Biochemist: A tyrosine on a helix of our target, a DUF2958 domain-containing protein from Bacteroidales, is ringed by nanobody residues in the starting model.

The target is: MITSELQKRLADYPLYSQDGKHKDALCIAVFYLGNIRWYIMEGQQEGNDFTLYGIVTGLQETEYGYQSVTEMESITYDASEYGLGTLRIEQDKDFKPCTLAEIEDAELQAFLSRLYDKD

The starting nanobody is: QLQLVESGGGLVQAGGSMRLSCAASRNIVAYDLGWHRQAPGKQRELVAKILFGHTVYADSVKGRFTISRDNTKNTVYLQMNSLKVEDTAVYYCAAVSLLTNGPYWGQGTQVTVSS

Predicted starting complex, target first:
């Protein structure tokens, strides 16, 4: 899950490094499983594991969270009866880093609006 | 916690059609969704399931039953055509999370097919 390239990118964005940037925080990587998305802004190695920080969409609620890479790698779903094999959380290899505000995900943009746009 | 409520069951003559609905209390996008049935004295069996637009059917219902879902209504459907007496059962909706443990089950709806 954590490639050498991704680890190099995250070296400049350790946990807490983008506190206060709100929508201007840079999204470094995207992971997915079906329609679920993990928008990752920060990460660092912690012991024998790696911790990511980001926003998850496509579940019941959109929220910020810390994610263990070991736990994410442990998520598997046997979809072989569908002819899809085993589903796993994978990285979007076509994603180019950009700010959270620039990401084309309506659920994400609605969440950021609710949290940061004053009404 | 996901809650599932089936509806649409009842009495129907053989050769007839019926549509079952399963309303979910929450967003169903990240679930493997299915219909199972249990006839008297038999074990519960898979009827149909759907994941990301892919479907699987039991051999006994292929060509007669269609599973579908409407994510905007958090509802999954089972369209049953060309019903046979052996389709008589309690039909259960099921959901298995891609991320967490499950499954979640509805309380069931009775389908009775008369000759």
């Amino acid at each position: 899950m954590i490639t050498s390239e991704l680890q190099k990118r995250l070296a400049d964005y350790p946990l807490y490094s983008q506190d206060g940037k709100h929508k201007d925080a840079l999204c470094i990587a995207v992971f997915y499983l079906g329609n679920i998305r993990w928008y990752i802004m920060e990460g660092q190695q912690e012991g024998n594991d790696f911790t990511l920080y980001g926003i998850v969409t496509g579940l019941q609620e959109t929220e910020y969270g810390y994610q263990s890479v070991t736990e994410m790698e442990s998520i598997t779903y046997d979809a072989s009866e569908y002819g899809l094999g085993t589903l796993r959380i994978e990285q979007d290899k076509d994603f180019k880093p950009c700010t959270l505000a620039e990401i084309e995900d309506a659920e994400l943009q609605a969440f950021l609006s609710r949290l940061y746009d004053k009404d | 916690q996901l809650q599932l409520v089936e509806s649409g069951g009842g009495l129907v003559q053989a050769g007839g059609s019926m549509r079952l609905s399963c309303a979910a209390s929450r967003n169903i996008v990240a679930y493997d969704l299915g219909w199972h049935r249990q006839a008297p004295g038999k074990q519960r069996e898979l009827v149909a399931k759907i994941l990301f637009g892919h479907t699987v059917y039991a051999d006994s219902v292929k060509g007669r039953f269609t599973i579908s879902r409407d994510n905007t209504k958090n509802t999954v459907y089972l369209q049953m055509n060309s019903l046979k007496v052996e389709d008589t059962a309690v039909y259960y909706c099921a959901a298995v999370s891609l991320l967490t443990n499950g499954p979640y089950w509805g309380q069931g709806t009775q389908v009775t097919v008369s000759s």

How should I read the comparisons?

Structural biologist: Structures and binding outcomes alike are computed, not measured. Numbering runs sequentially along each chain, without an antibody scheme. That tyrosine is the target's Tyr82, met mainly by CDR2, while CDR3 covers target Tyr77 and neighboring aliphatic residues. Each trial mutates the incumbent, the best design so far, and is compared with it.

Biochemist: What does Phe52Tyr do in CDR2?

Structural biologist: It is predicted to be harmless but brings no gain, so the incumbent stays. Phenylalanine rests against target Gly34. Tyrosine keeps that contact, reaches target Asn35 and hydrogen-bonds to its backbone. The bond may only repay the cost of taking the hydroxyl out of water.

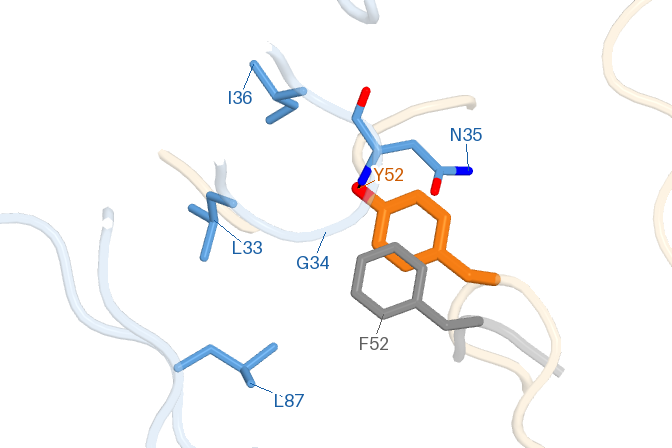
Phe52Tyr beside target Gly34 and Asn35, with the old side chain gray, the new one orange and target residues blue. Only one of the repeated predictions is pictured each time, with dashes for its possible hydrogen bonds; some don't hold up in repeat predictions, and the text doesn't count them.

Biochemist: And Leu99His in CDR3?

Structural biologist: Predicted affinity is far lower. Leucine lies against the target's Ile36, Leu59 and Ile75, whereas the histidine variant cannot be placed reliably. A polar ring probably suits this greasy patch poorly.

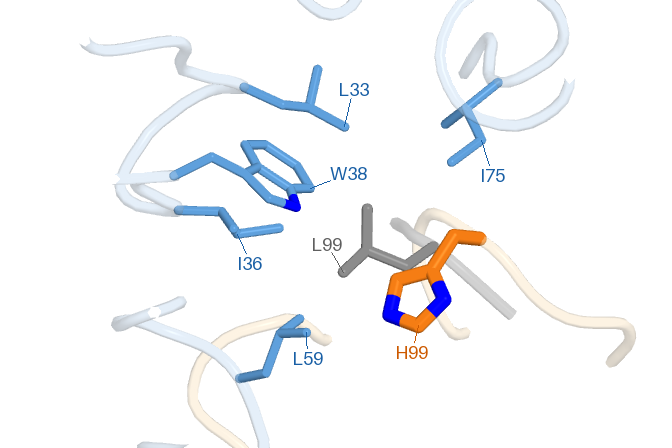
Leu99His with target Ile36, Leu59 and Ile75.

Biochemist: What about its neighbor, Leu98Ile?

Structural biologist: That is computed to be favorable and becomes the incumbent. Leucine touches target Tyr77; isoleucine also reaches target Leu33, so its branching seems to fit this hydrophobic surface better. Binder Asn101 also gains a hydrogen bond to the backbone of target Thr76.

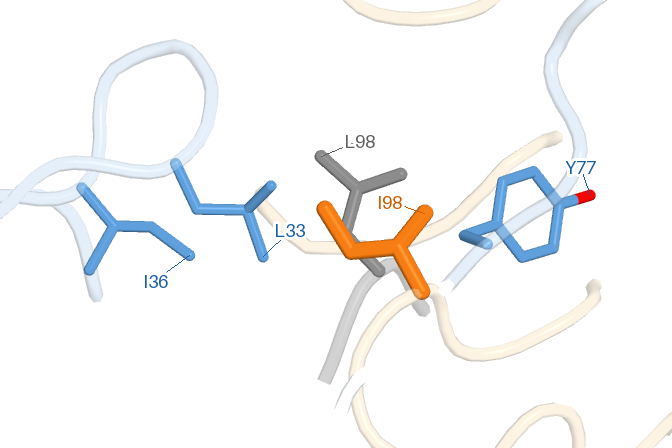
Leu98Ile with target Leu33, Ile36 and Tyr77.

Biochemist: How does Thr55Tyr fare in CDR2?

Structural biologist: It is predicted to bind far worse. Threonine only grazes target Tyr82, and the variant has no dependable bound model. So small a contact doesn't explain the loss, though a bulky ring might disturb the loop.

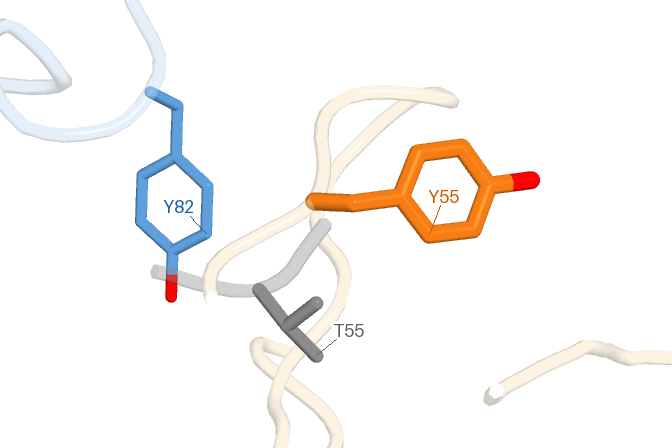
Thr55Tyr near target Tyr82.

Biochemist: What comes of Asn27Tyr + Asn101Ser?

Structural biologist: The pair is expected to reduce affinity and is dropped. In CDR1, Tyr27 keeps asparagine's packing and main-chain hydrogen bond with target Gln60 and spreads onto target Gly58 and Leu59. Binder Leu99 picks up contact with Leu59 too. In CDR3, however, Ser101 loses the bond to target Thr76. That loss may outweigh the added packing, but this trial cannot separate the mutations.

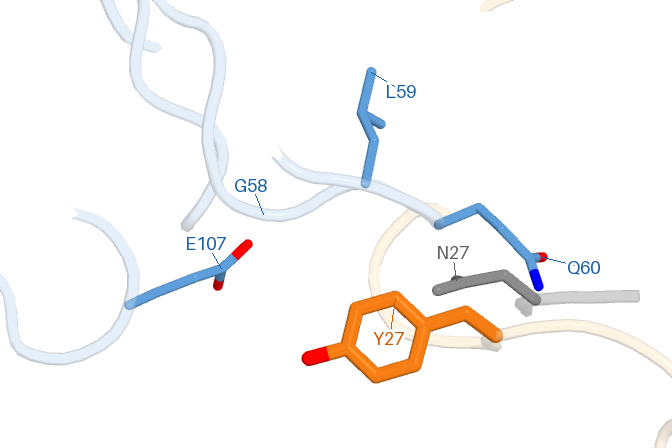
Asn27Tyr with target Gly58, Leu59 and Gln60.

Biochemist: And Ser97Ala in CDR3?

Structural biologist: Predicted affinity is about the same, so serine stays. Either residue merely brushes target Tyr77. Binder Arg26 gains packing and a hydrogen bond with target Gln60, and binder Asn27 bonds to the backbone of target Leu59, without evident benefit.

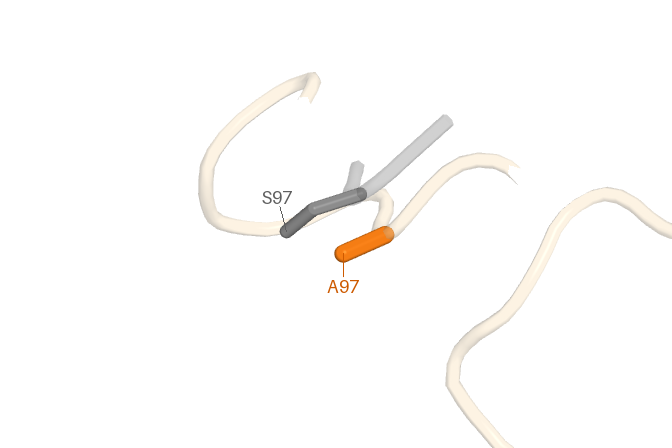
Ser97Ala, with no target residue close enough to draw.

Biochemist: What happens with Asn101Lys?

Structural biologist: It is computed to be unfavorable. Asparagine's hydrogen bond to the backbone of target Thr76 goes, and lysine finds no lasting partner. Serine loses the same bond, which suggests that the short amide has the right reach and geometry here.

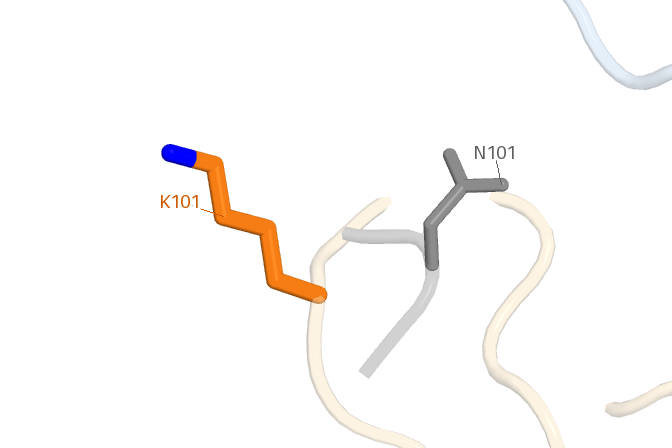
Asn101Lys, with the old binder laid onto the new pose and no target residue close enough to draw.

Biochemist: How about Lys49Trp in CDR2?

Structural biologist: It is predicted to be very harmful. Lysine lies along target Glu81 and Tyr82 and forms a salt bridge with the glutamate. With tryptophan, no convincing complex emerges. Losing the charge is a plausible cause, and bulk may add to it.

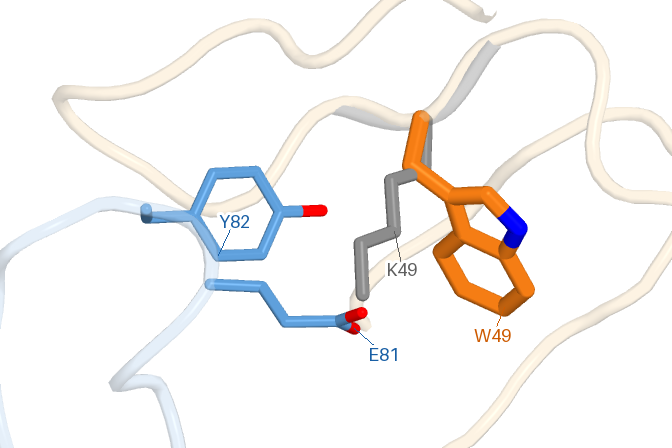
Lys49Trp laid onto the earlier design's pose, with target Glu81 and Tyr82.

Biochemist: What does Phe52Tyr + Pro103Leu give?

Structural biologist: Predicted affinity is higher, and both join Ile98 in the incumbent. Tyr52 extends the ring's contact from target Gly34 to Asn35, and binder Leu99 gains packing against target Leu59. Position 103 in CDR3 has no steady contact before or after. Since Phe52Tyr alone is neutral in the starting design, replacing proline may help the loop settle, but Pro103Leu is never tested alone, so the credit belongs to the pair.

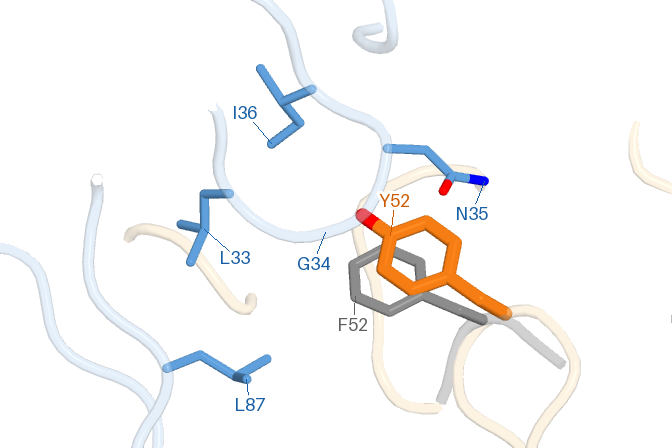
Phe52Tyr with target Gly34, Asn35 and Ile36.

Biochemist: And Leu51Ile + Thr55Val, both in CDR2?

Structural biologist: Together they are expected to reduce affinity sharply. Leu51 touches both target tyrosines, Tyr77 and Tyr82, while Thr55 skims Tyr82; the variant's placement is uncertain. Moving the branch at 51 could spoil the fit, or losing the hydroxyl at 55 could unsettle the loop. Either or both may be responsible.

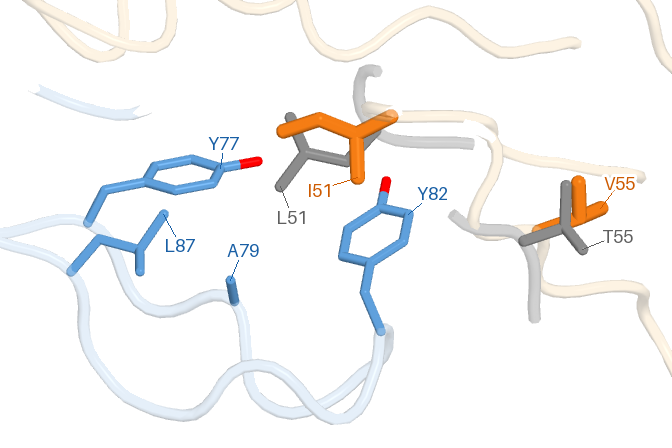
Leu51Ile + Thr55Val with target Tyr77, Ala79, Tyr82 and Leu87.

Biochemist: What about Gly102Arg in CDR3?

Structural biologist: It is computed to be neutral and isn't kept. Neither residue holds a contact with the target, so the long charged side chain presumably stays in solvent.

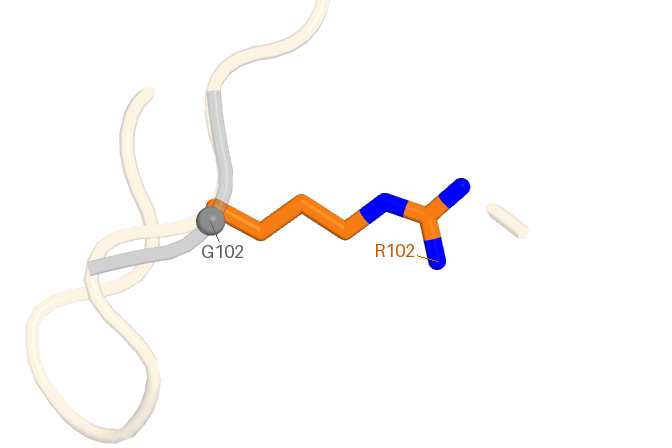
Gly102Arg, with no target residue near enough to show.

Biochemist: How does Lys49Leu compare?

Structural biologist: It is predicted to bind much worse, with no trustworthy bound arrangement. Leucine could mimic lysine's hydrocarbon stem against target Tyr82, but cannot make the salt bridge to target Glu81. As both leucine and tryptophan fare badly, the missing charge is a likelier explanation than size alone.

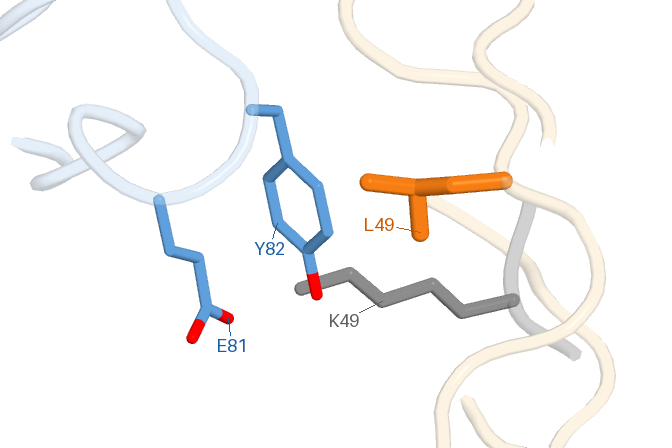
Lys49Leu with target Glu81 and Tyr82.

Biochemist: And Val29Ile in CDR1?

Structural biologist: Predicted affinity is essentially unchanged, and valine remains. Both side chains sit at the fringe of target Gly58, where an extra carbon seems to have little to fill. Binder Tyr52 gains its bond to the backbone of target Asn35, again without a clear return.

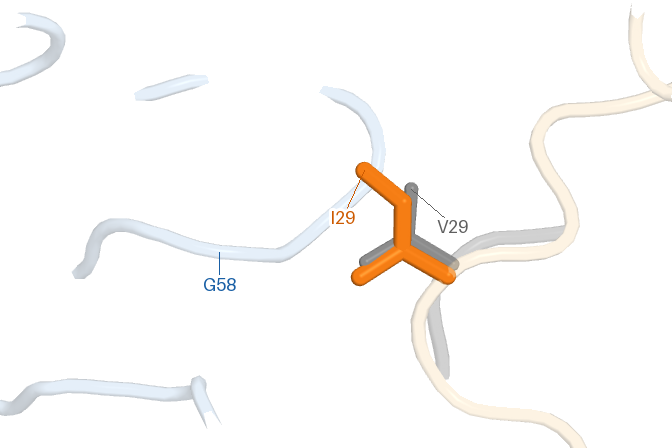
Val29Ile near target Gly58.

Biochemist: What does Asn27Tyr do alone?

Structural biologist: It is predicted to be harmless, though no improvement, so it isn't adopted. In this incumbent asparagine simply rests on target Gln60. Tyrosine adds target Gly58 and Leu59, plus a main-chain hydrogen bond to Gln60. This points to Asn101Ser as the liability in the earlier pair, although the background has changed.

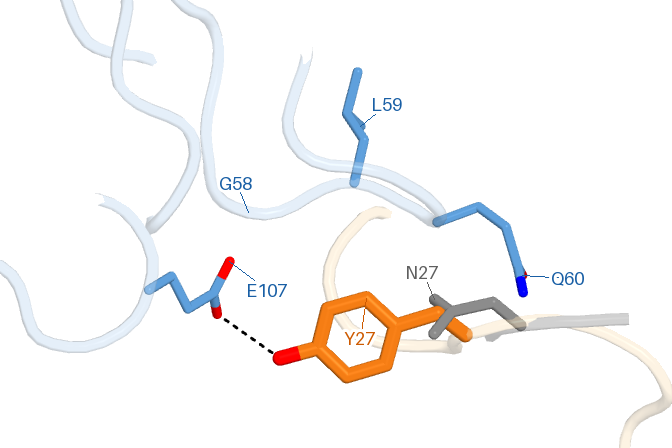
Asn27Tyr beside target Gly58, Leu59 and Gln60.

Biochemist: What is the result for Ser97Asp?

Structural biologist: It is expected to enhance affinity and is carried forward. Aspartate, like serine, hardly meets target Tyr77, and the differences lie elsewhere. Binder Asn27 gains hydrogen bonds to target Gln60, including its backbone, and binder Tyr52 bonds to the backbone of target Asn35, while binder Leu99 loses target Ile75. Aspartate may shape CDR3 in a way alanine doesn't, but its own contacts don't explain the gain.

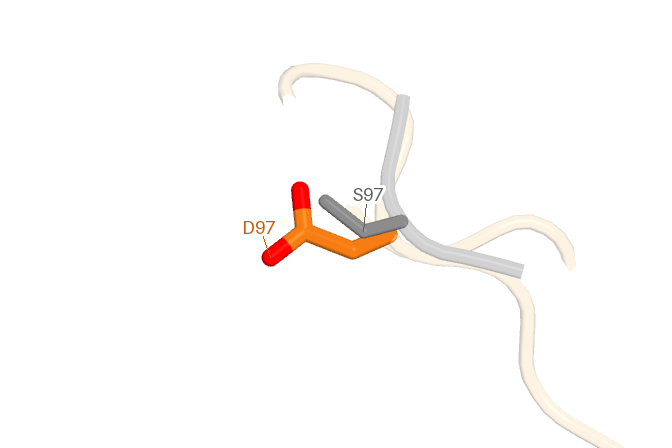
Ser97Asp, with no target residue close enough to draw.

Biochemist: And Asp32Leu + Thr55Asp?

Structural biologist: That combination is computed to be strongly unfavorable. Asp32 in CDR1 nestles against target Tyr77 and Tyr82 and hydrogen-bonds to both, which a leucine side chain cannot do. Thr55, at the edge of Tyr82, becomes charged as well. The variant has no reliable pose, and this trial alone cannot divide the blame.

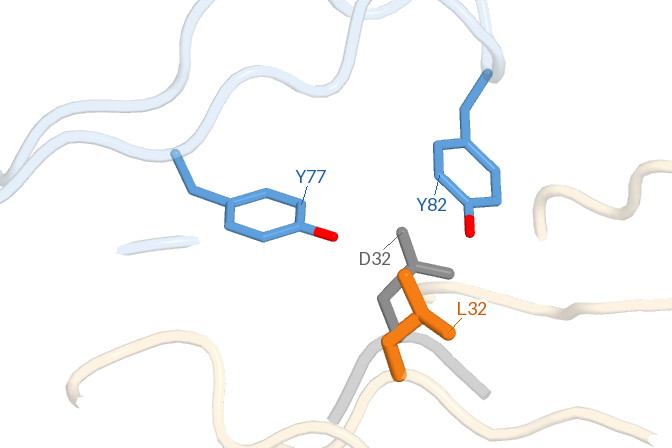
Asp32Leu with target Tyr77 and Tyr82.

Biochemist: What follows from Tyr52Asn?

Structural biologist: Predicted affinity is lower. Tyrosine covers target Gly34 and Asn35 and bonds to the latter's backbone, while asparagine scarcely reaches either. Binder Asn27 also loses its bonds to target Gln60. New packing of binder Val29 on target Gly58 and binder Leu99 on target Ile75 doesn't compensate. With phenylalanine and tyrosine about equal earlier, the ring appears to matter most.

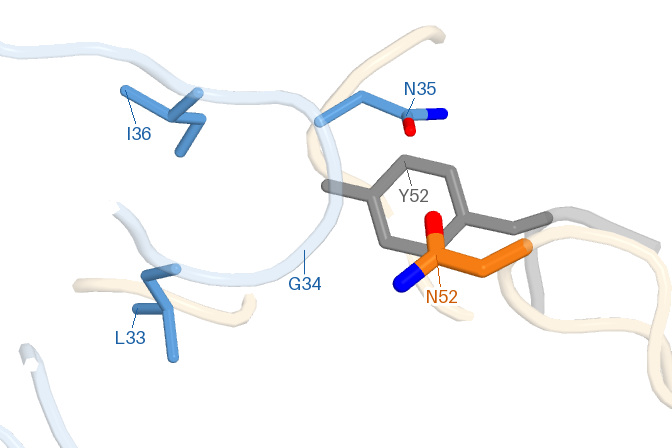
Tyr52Asn with target Leu33, Gly34, Asn35 and Ile36.

Biochemist: How about Tyr31Arg in CDR1?

Structural biologist: It is predicted to be severely harmful. Tyrosine makes only glancing contact with target Gln60, yet the arginine variant cannot be positioned with confidence. The contacts don't account for this; perhaps the ring supports the binder's own loops.

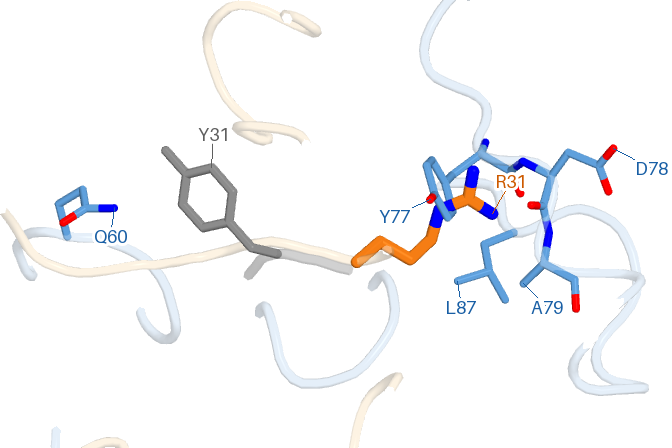
Tyr31Arg laid onto the earlier design's pose, with target Gln60, Tyr77 and Asp78.

Biochemist: And Asp32Leu by itself?

Structural biologist: It is predicted to bind far worse, leaving no credible complex. This mutation therefore suffices for a large loss without Thr55Asp. The likely reason is that target Tyr77 and Tyr82 lose the carboxylate that accepts hydrogen bonds from their hydroxyls, and a nonpolar group of similar size is no substitute.

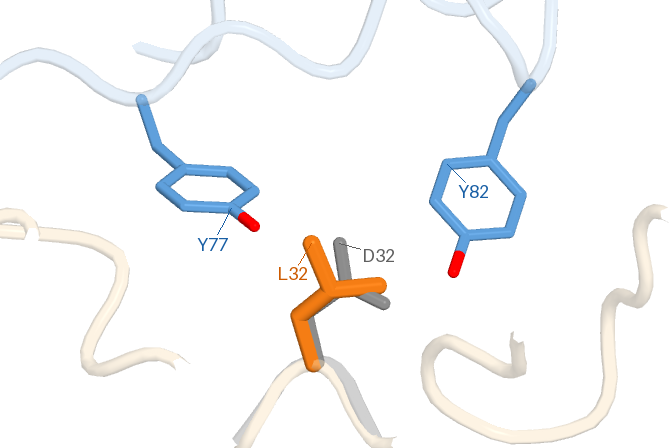
Asp32Leu laid onto the earlier design's pose, with target Tyr77 and Tyr82.

Biochemist: Which design comes out best overall?

Structural biologist: The one carrying Phe52Tyr + Ser97Asp + Leu98Ile + Pro103Leu. It is predicted to bind far better than the start, with a confidently modelled interface.

Its sequence is: QLQLVESGGGLVQAGGSMRLSCAASRNIVAYDLGWHRQAPGKQRELVAKILYGHTVYADSVKGRFTISRDNTKNTVYLQMNSLKVEDTAVYYCAAVDILTNGLYWGQGTQVTVSS

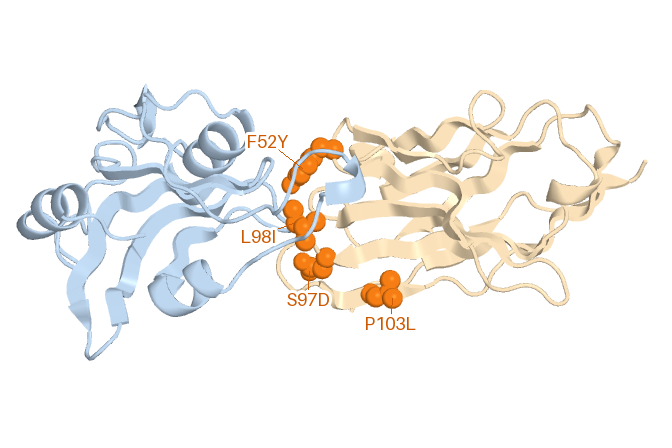
The whole final complex, with the target pale blue, the binder pale orange and side chains that differ from the start as orange spheres.

Biochemist: So what does this target want from a binder?

Structural biologist: The predictions favor specific polar partners around its two tyrosines: aspartate at binder position 32 to bond with target Tyr77 and Tyr82, and lysine at 49 to pair with target Glu81. Binder Leu51, His54, Val56 and the backbone of Ile50 complete the ring around Tyr82, though none is tested alone.

On the hydrophobic patch they favor aliphatic side chains, with isoleucine at 98 against target Leu33, Ile36 and Tyr77, and leucine at 99 against target Ile36 and Leu59. They also prefer an aromatic ring at 52 over target Gly34 and Asn35, and asparagine at 101 for the backbone of target Thr76. Binder Asp97 seems to help indirectly, and Leu103 is supported only alongside Tyr52.

They disfavor replacing the charges at 32 or 49 with hydrophobic groups, putting histidine at 99, or shrinking 52 to a small amide. Binder Tyr31 and Thr55 are best left alone despite their slight contacts, while the larger residues tried singly at 27, 29 and 102 bring no predicted gain.